# Substitutions in a minibinder against a Rhodobacterales recombination enhancement function protein

A phenylalanine, set in a loop between a glycine and a valine, is the only aromatic residue at this site on the recombination enhancement function protein from Rhodobacterales. The binder is a 69-residue miniprotein. All structures and binding effects here come from computation, not measurement.

Target sequence: MTLTRRKPLARTGRLKPVSDKRRAYWNSPEGKAGLEHMRRVRELPCVICQRWGFVQTSPSEAHHAIHGRYSARKAPDTATLPLCCEHHRESNDPAKIALHANPSRWKREYGMDTDFLPIVADLLAGQMTPIKEGE

Starting binder sequence: QPPKFRVLAIWMPAPGRWSLLYFDYRTGEYVRRRFTRRELRDFFRRNRGYYAARSEDLERFIRELIAEQ

Computed backbone of the complex, before any changes:
């Protein structure tokens, strides 16, 4: 008799089922590294506030890049950058442009979000890299 | 008279918790410190006249912060 994979049924249908693929990802080394990367990104200053000299008045969120090579391909969890709410989702500050509220104006004013990924990598490598004067 | 440090960034990573990044001209080092809002206000009050901020938004925020009761 070949081995049959017999598992007890999962507890009740009220729990949201997690797909086998998503569960495998979260348990994998890649999934765990991605979650840790995003946790660390949320501790960094918003790259727009830092670059343009704004005071950041909301916590950073981990934004998955959507420009350049990610315009047609979902960015991995390691291709995330810190954006405050005002630069990411919505802004009540007229000086700050939120990407999801005004994507064309955000790109026009701030450039491509992928351009910040090397900066994030430097910050996570443990260097407290300043905003370079004259840039 | 040259400033002792230059304010580069101020951000709030969580409610009631503030972070400050500055360049210290005396040591030549970048310094990151954590403060409550009151501690941040007191830090800038103690250093009035000895810092410059790299942007108008930072300067305005600091001026308003040190004026709070």
């Amino acid at each position: 008799m070949t081995l049959t994979r017999r598992k007890p049924l999962a507890r009740t249908g009220r729990l949201k089922p997690v797909s086998d693929k998503r569960r495998a990802y979260w348990n994998s080394p890649e999934g765990k590294a991605g979650l840790e990367h995003m946790r660390r990104v949320r501790e960094l200053p918003c790259v727009i506030c830092q670059r343009w000299g704004f005071v950041q008045t909301s916590p950073s969120e981990a934004h998955h890049a959507i420009h350049g090579r990610y315009s047609a391909r979902k960015a991995p969890d390691t291709a995330t950058l810190p954006l405050c709410c005002e630069h990411h989702r919505e802004s009540n500050d007229p000086a700050k442009i939120a990407l999801h509220a005004n994507p064309s104006r955000w790109k026009r004013e701030y450039g491509m979000d992928t351009d910040f990924l090397p900066i994030v990598a430097d910050l996570l490598a443990g260097q407290m890299t300043p905003i370079k004067e004259g840039e | 008279q040259p400033p002792k440090f230059r304010v580069l960034a101020i951000w709030m990573p969580a409610p009631g918790r503030w972070s400050l990044l500055y360049f210290d001209y005396r040591t030549g080092e970048y310094v990151r410190r954590r403060f409550t809002r009151r501690e941040l206000r007191d830090f800038f009050r103690r250093n009035r006249g000895y810092y410059a901020a790299r942007s108008e938004d930072l300067e305005r925020f600091i001026r308003e912060l040190i004026a709070e009761q």

Each mutant is compared with the parent sequence, meaning the best design so far. The starting design has no reliably modelled position on the target.

## V31R

True or false: V31R strengthens binding to the target.

Prediction: False; binding is essentially unchanged. Replacing valine with a long, positive arginine in the binder's third strand leaves its placement as uncertain as before. V31 stays.

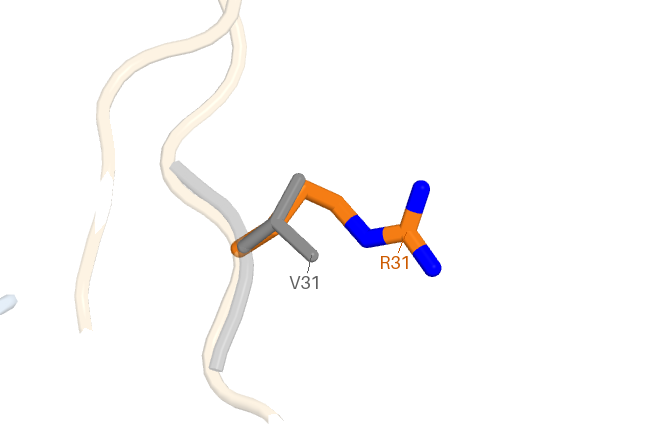
Binder V31R, with the old side chain gray and the new one orange; target residues, blue in these close-ups, are too distant to appear. Throughout, dashed lines are the polar contacts of just the one model drawn; a bond that most other predictions lack is treated as absent in the text.

## R33Q

Is the R33Q mutant expected to keep, gain or lose binding to the target?

Prediction: Likely to keep about the same binding. Glutamine removes a positive charge from the same strand, but neither version docks convincingly, so there are no contacts to compare. R33 stays.

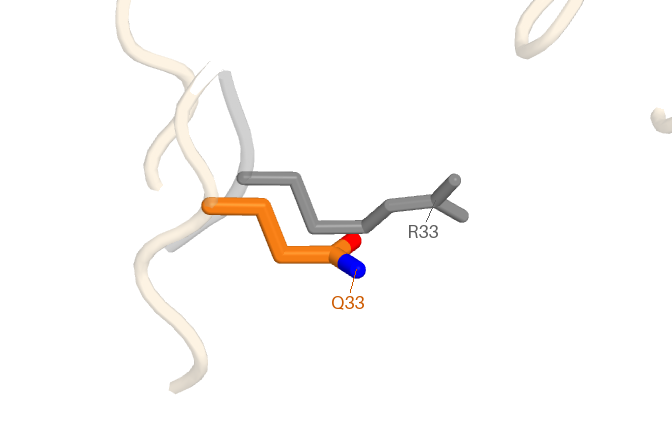
Binder R33Q, with no target residue near enough to draw.

## L58Q

Does L58Q weaken or strengthen the association of the binder with the target?

Prediction: Strengthens it. The binder now takes up a defined position, with Q58 in its second helix resting against target V55. Glutamine can lay its methylene groups against valine while its amide stays hydrated, which may suit a partly exposed spot better than leucine does. L58Q joins the parent sequence.

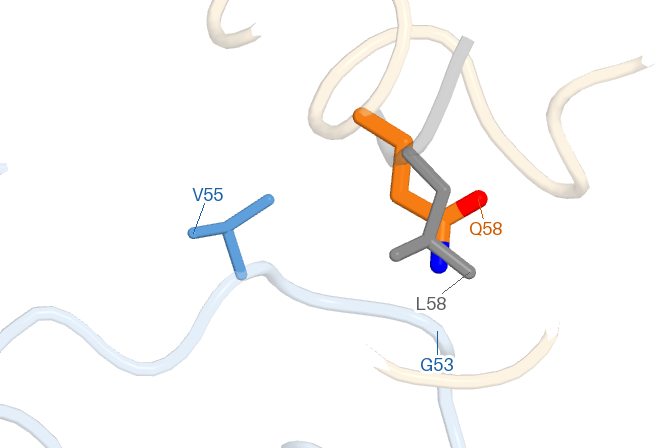
Binder L58Q beside target G53 and V55.

## Q58S and F61I

Do Q58S and F61I together weaken the interaction between the binder and the target?

Prediction: Yes, they weaken it greatly. Binder Q58 and F61 both lie against target V55 in the parent sequence, and the mutant has no dependable placement. Two smaller side chains plausibly leave that valine poorly covered, though this mutant cannot apportion the blame. Neither substitution is kept.

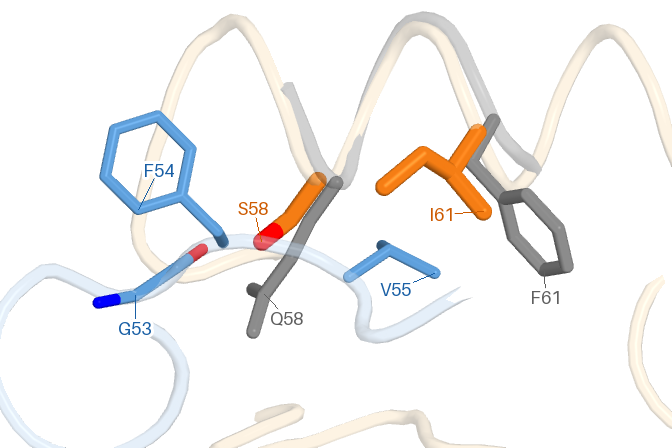
Binder Q58S and F61I, laid onto the parent's pose, near target G53, F54 and V55.

## I10T and F61Y

Quick sanity check on I10T with F61Y: gain, loss, or wash?

Prediction: A large loss. Binder I10, in the first strand, meets target V55 and forms a backbone-to-backbone hydrogen bond with target Q56. Binder F61 also touches V55. Each substitution brings a hydroxyl into this greasy cluster, and the docking becomes uncertain. Burying a polar group may be the cost, at either position or both. The pair is dropped.

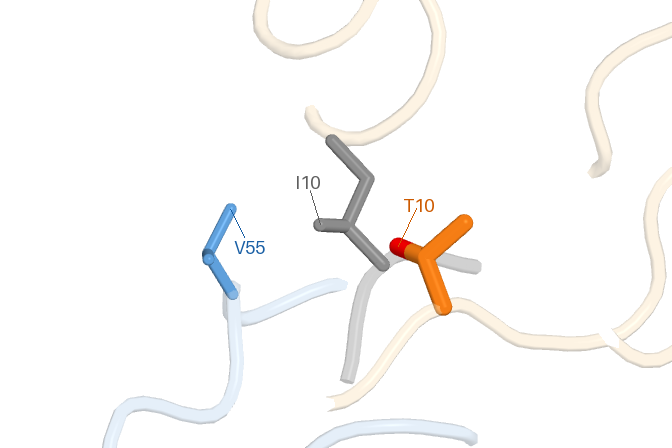
Binder I10T next to target V55.

## P15I

True or false: P15I strengthens binding to the target.

Prediction: False; binding gets much weaker. Binder P15 sits in a loop against target P59, and with isoleucine the binder has no settled position. Isoleucine is also nonpolar, so the missing ingredient may be proline's ring shape or its restraint on the backbone. P15 stays.

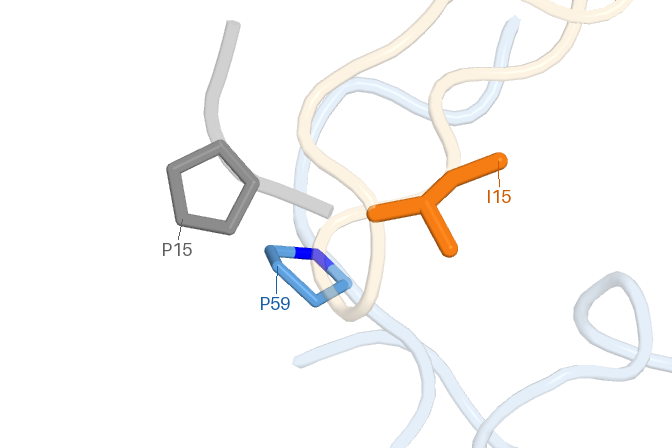
Binder P15I, laid onto the parent's pose, near target P59.

## R54I

Should the R54I mutant keep, gain or lose binding to the target?

Prediction: Likely to keep it. Binder R54, in a loop, hydrogen-bonds to the backbone of target Q50 and R51 and leans on target I131. Isoleucine gives these up and touches target G53. Meanwhile, binder V31 reaches target K132, and binder R33 and R46 form salt bridges with target E135, which may offset the loss. R54 stays.

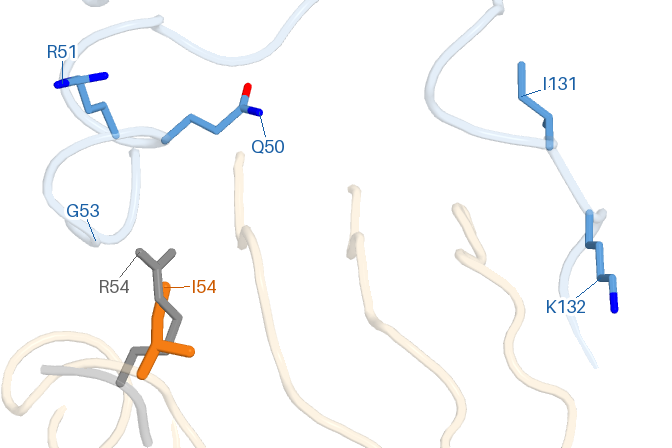
Binder R54I among target Q50, R51, G53, I131 and K132.

## D57W

Does D57W weaken or strengthen the binder's association with the target?

Prediction: Weakens it. Binder D57, in the second helix, lies against target F54 and hydrogen-bonds to the backbone of target V55, despite the like charge of target D93 nearby. Tryptophan keeps the F54 contact and removes the charge but loses the hydrogen bond.

Elsewhere, binder R34 gains a salt bridge with target E133 and binder S55 touches target G53, while binder M12 leaves target S58. Aspartate's hydrogen bond seems worth more here than aromatic bulk. D57 stays.

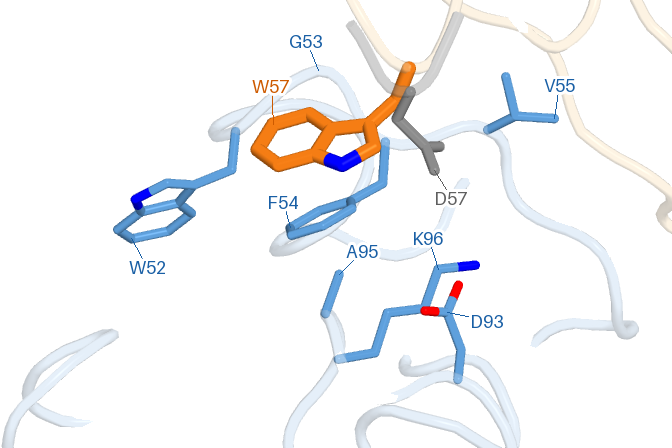
Binder D57W near target F54, V55, D93 and K96.

## A9L

Does A9L weaken the interaction between the binder and the target?

Prediction: No, the interaction tightens greatly. Binder A9, in the first strand, makes no lasting contact, whereas leucine reaches target P45 and Q50. It probably fills space that a methyl group leaves empty, burying nonpolar surface right beside the backbone pairing at binder I10. A9L joins L58Q in the parent sequence.

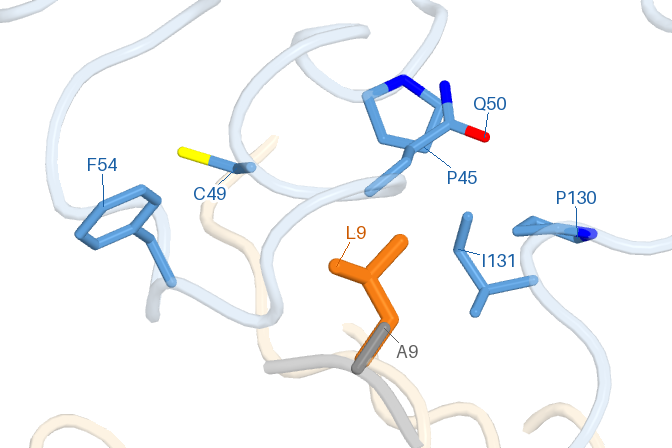
Binder A9L among target P45, C49, Q50, F54, P130 and I131.

## F61I

Is F61I on its own a gain, a loss, or a wash?

Prediction: A large loss. Binder F61 rests on target V55, and with isoleucine the binder can no longer be placed with confidence. Being hydrophobic is apparently not enough, and the ring's reach or flat face may matter. This substitution could account for the earlier loss alongside Q58S, although the parent has since changed. F61 stays.

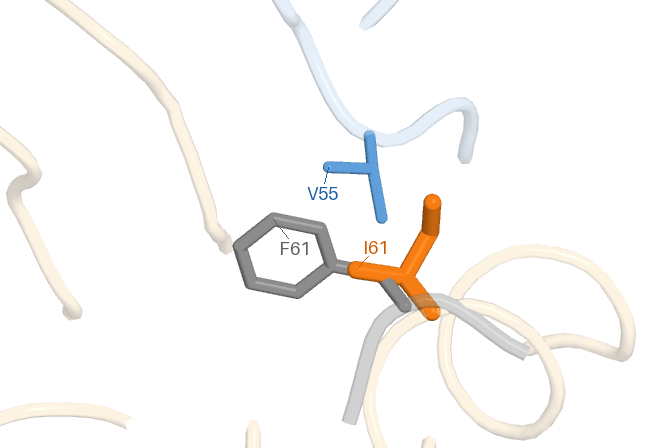
Binder F61I beside target V55.

## R54F and D57W

True or false: R54F with D57W strengthens binding to the target.

Prediction: False; binding gets much weaker. The aromatic replacements remove the side chains that hydrogen-bond to the target backbone, binder R54 at Q50 and R51 and binder D57 at V55, and no reliable docking remains. D57W alone was unfavorable in an earlier parent. R54F may add to that, but it is not tested separately. Both are dropped.

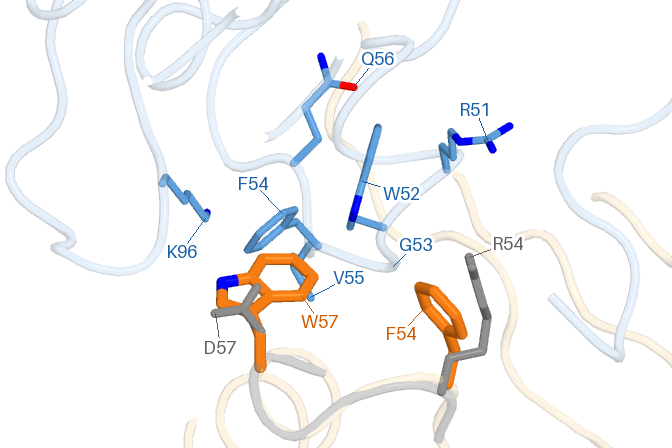
Binder R54F and D57W, laid onto the parent's pose, near target R51, G53, F54 and V55.

## Q58E and R60Q

Is the mutant with Q58E and R60Q expected to keep, gain or lose binding?

Prediction: Likely to lose a great deal. Binder position 58 moves from target V55 to G53, while position 60 has no steady partner before or after. Binder L9 gains target C49, but binder L21 loses target P130 and binder R54 loses its hydrogen bond to the target R51 backbone.

Both substitutions make the helix more negative, which may be unwelcome near binder D57 and target D93. Their separate effects are unknown, and neither is kept.

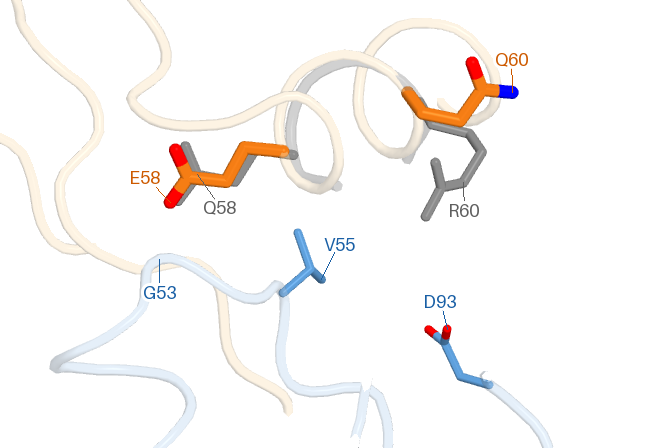
Binder Q58E and R60Q near target G53, V55 and D93.

## Y25R

Does Y25R weaken or strengthen the association with the target?

Prediction: Does neither. Binder Y25, in a loop, only grazes target E133, and arginine forms no stable contact despite its complementary charge. Binder S55 gains a contact with target G53 while binder M12 loses target S58. The parent sequence is unchanged.

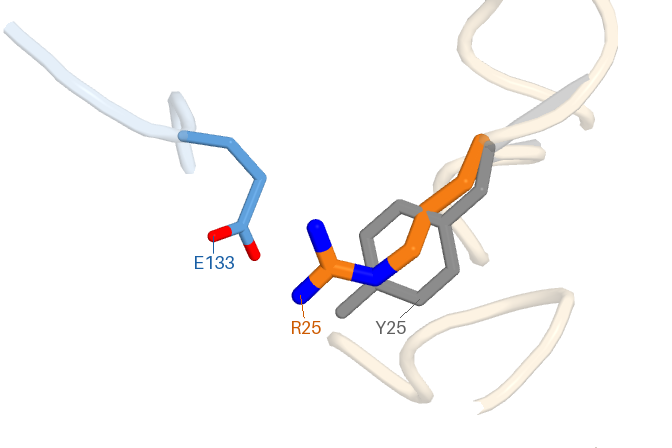
Binder Y25R near target E133.

## L8A and F61T

Do L8A and F61T weaken the interaction with the target?

Prediction: Yes, they weaken it severely. Binder L8 brushes target I131 and E133, and alanine retains only the faint I131 contact. Threonine at binder position 61 still touches target V55. Binder W18 also reaches V55 and binder Q58 hydrogen-bonds to the target G53 backbone, but binder Y30 loses target T129.

Losing the phenylalanine ring is a plausible cause, given F61I, though L8A may contribute. Neither is kept.

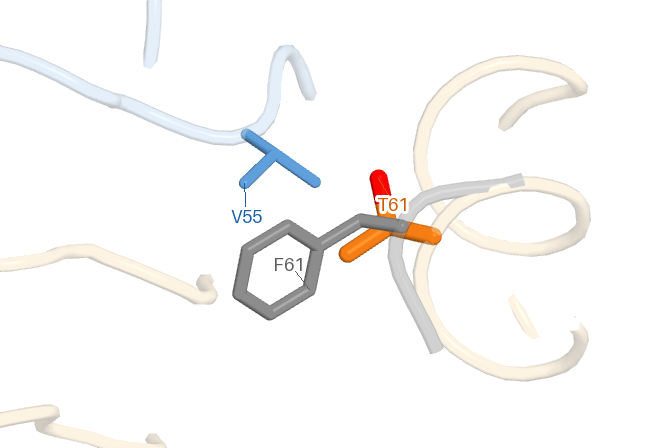
Binder F61T beside target V55.

## P2R

Quick check on P2R: gain, loss, or wash?

Prediction: A wash. Neither proline nor arginine has a steady target contact at this position near the binder's N-terminus, so the added charge appears to have nothing to act on. P2 stays.

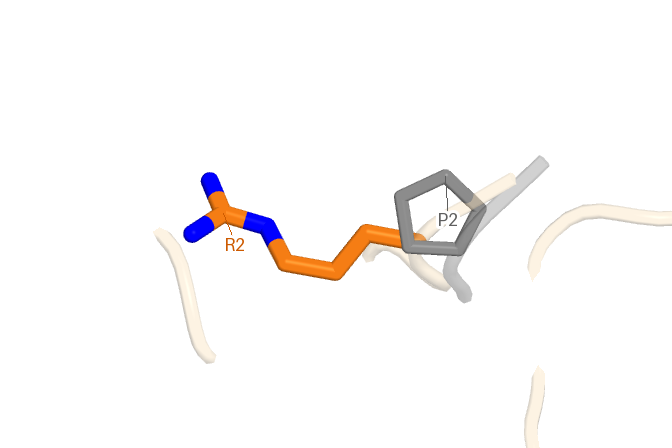
Binder P2R, with no target residue near enough to draw.

## P13E and Y25R

True or false: P13E with Y25R strengthens binding to the target.

Prediction: True, binding improves. Binder position 13, in the first strand, only skims target P59 as either proline or glutamate, and R25 gives up tyrosine's faint contact with target E133. These contacts do not explain the gain.

Y25R alone made no clear difference to the same parent, which points to P13E or the combination. Replacing proline restores a backbone NH and might help the strand form. Both substitutions join the parent sequence.

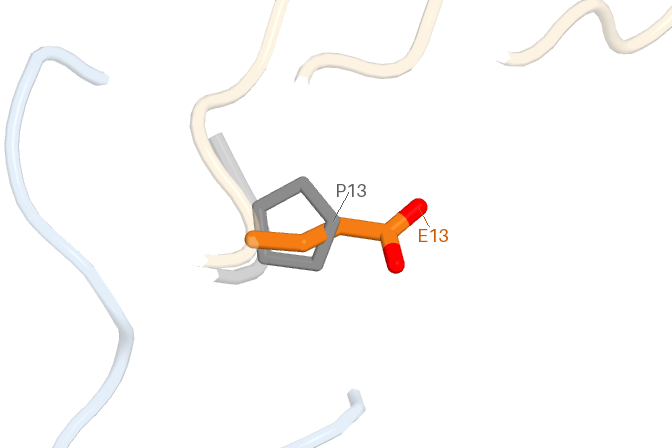
Binder P13E, with no target residue near enough to draw.

## A14V

Is the A14V mutant likely to keep, gain or lose binding?

Prediction: Likely to keep it. Alanine and valine at this position in the binder's first strand both make only glancing contact with target P59, so the extra bulk seems to bury little. A14 stays.

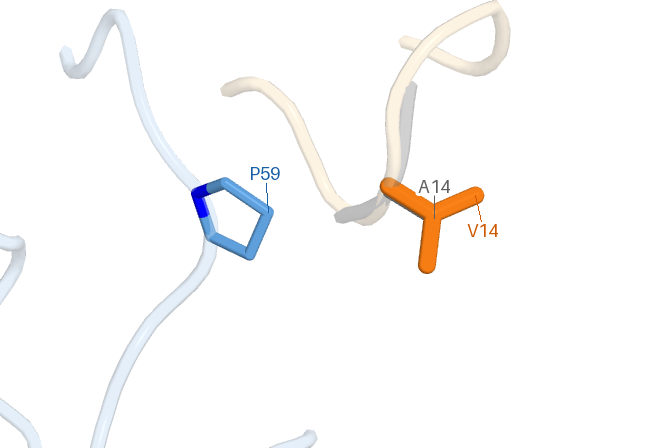
Binder A14V near target P59.

## I10F

Does I10F weaken or strengthen the binder's association with the target?

Prediction: Weakens it. Phenylalanine preserves both the contact with target V55 and the backbone hydrogen bond with target Q56, and binder W18 now touches V55 too. The contacts alone do not account for the loss. Isoleucine's compact, branched shape may simply fit better. I10 stays.

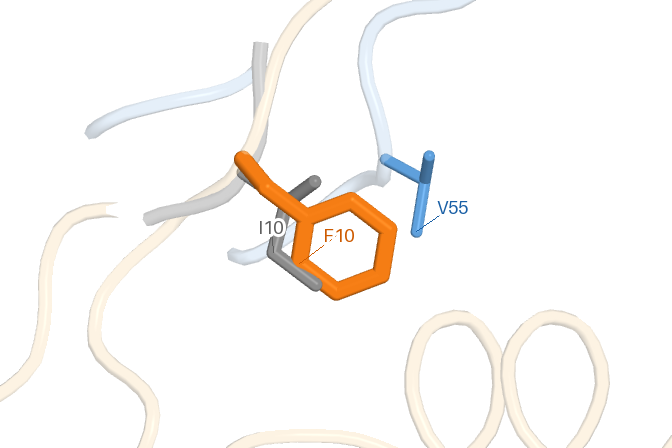
Binder I10F beside target V55.

## What this target wants from a binder

The best design carries A9L, P13E, Y25R and L58Q. Its predicted binding is far better than that of the starting design, and its interface is modelled with confidence.

Final binder sequence: QPPKFRVLLIWMEAPGRWSLLYFDRRTGEYVRRRFTRRELRDFFRRNRGYYAARSEDQERFIRELIAEQ

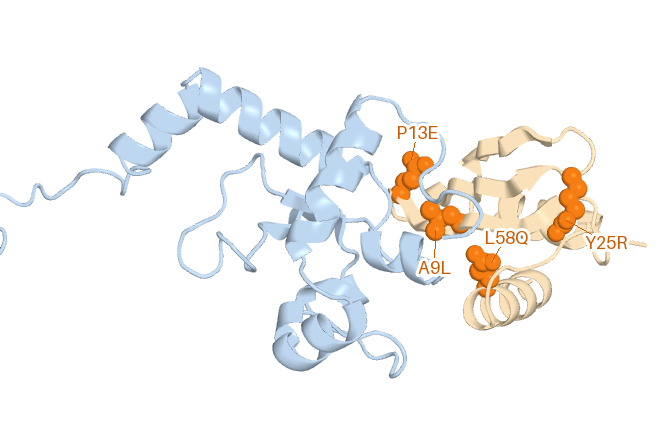
The whole final complex, with the target pale blue, the binder pale orange and the side chains that differ from the start as orange spheres.

The predictions favor a binder strand that pairs with the target loop, with I10 and M12 making backbone hydrogen bonds to target Q56. Nonpolar side chains line this strand. Leucine at position 9, the source of a large predicted gain, meets target P45 and Q50. Binder W11 lies against target P45 and Q56, and binder M12 against target T57 to P59. From other strands, binder W18 meets target T57 and binder Y30 meets target T129.

Target V55 is the center of the packing, and the predictions favor surrounding it with isoleucine at binder position 10, glutamine at 58 and phenylalanine at 61. Polar side chains engage the target backbone nearby: binder D57 at V55, S55 at G53 and R54 at Q50. Of these, R54 can give way to isoleucine with little predicted change.

The predictions argue against replacing binder F61, since every mutant that does so fares much worse, although only F61I is tested alone. They also disfavor phenylalanine at position 10, tryptophan at 57, isoleucine in place of P15, and Q58E combined with R60Q. Single substitutions at the peripheral binder positions 2, 14 and 25 change little, while glutamate at 13 is favored in company with R25, for reasons the contacts leave open.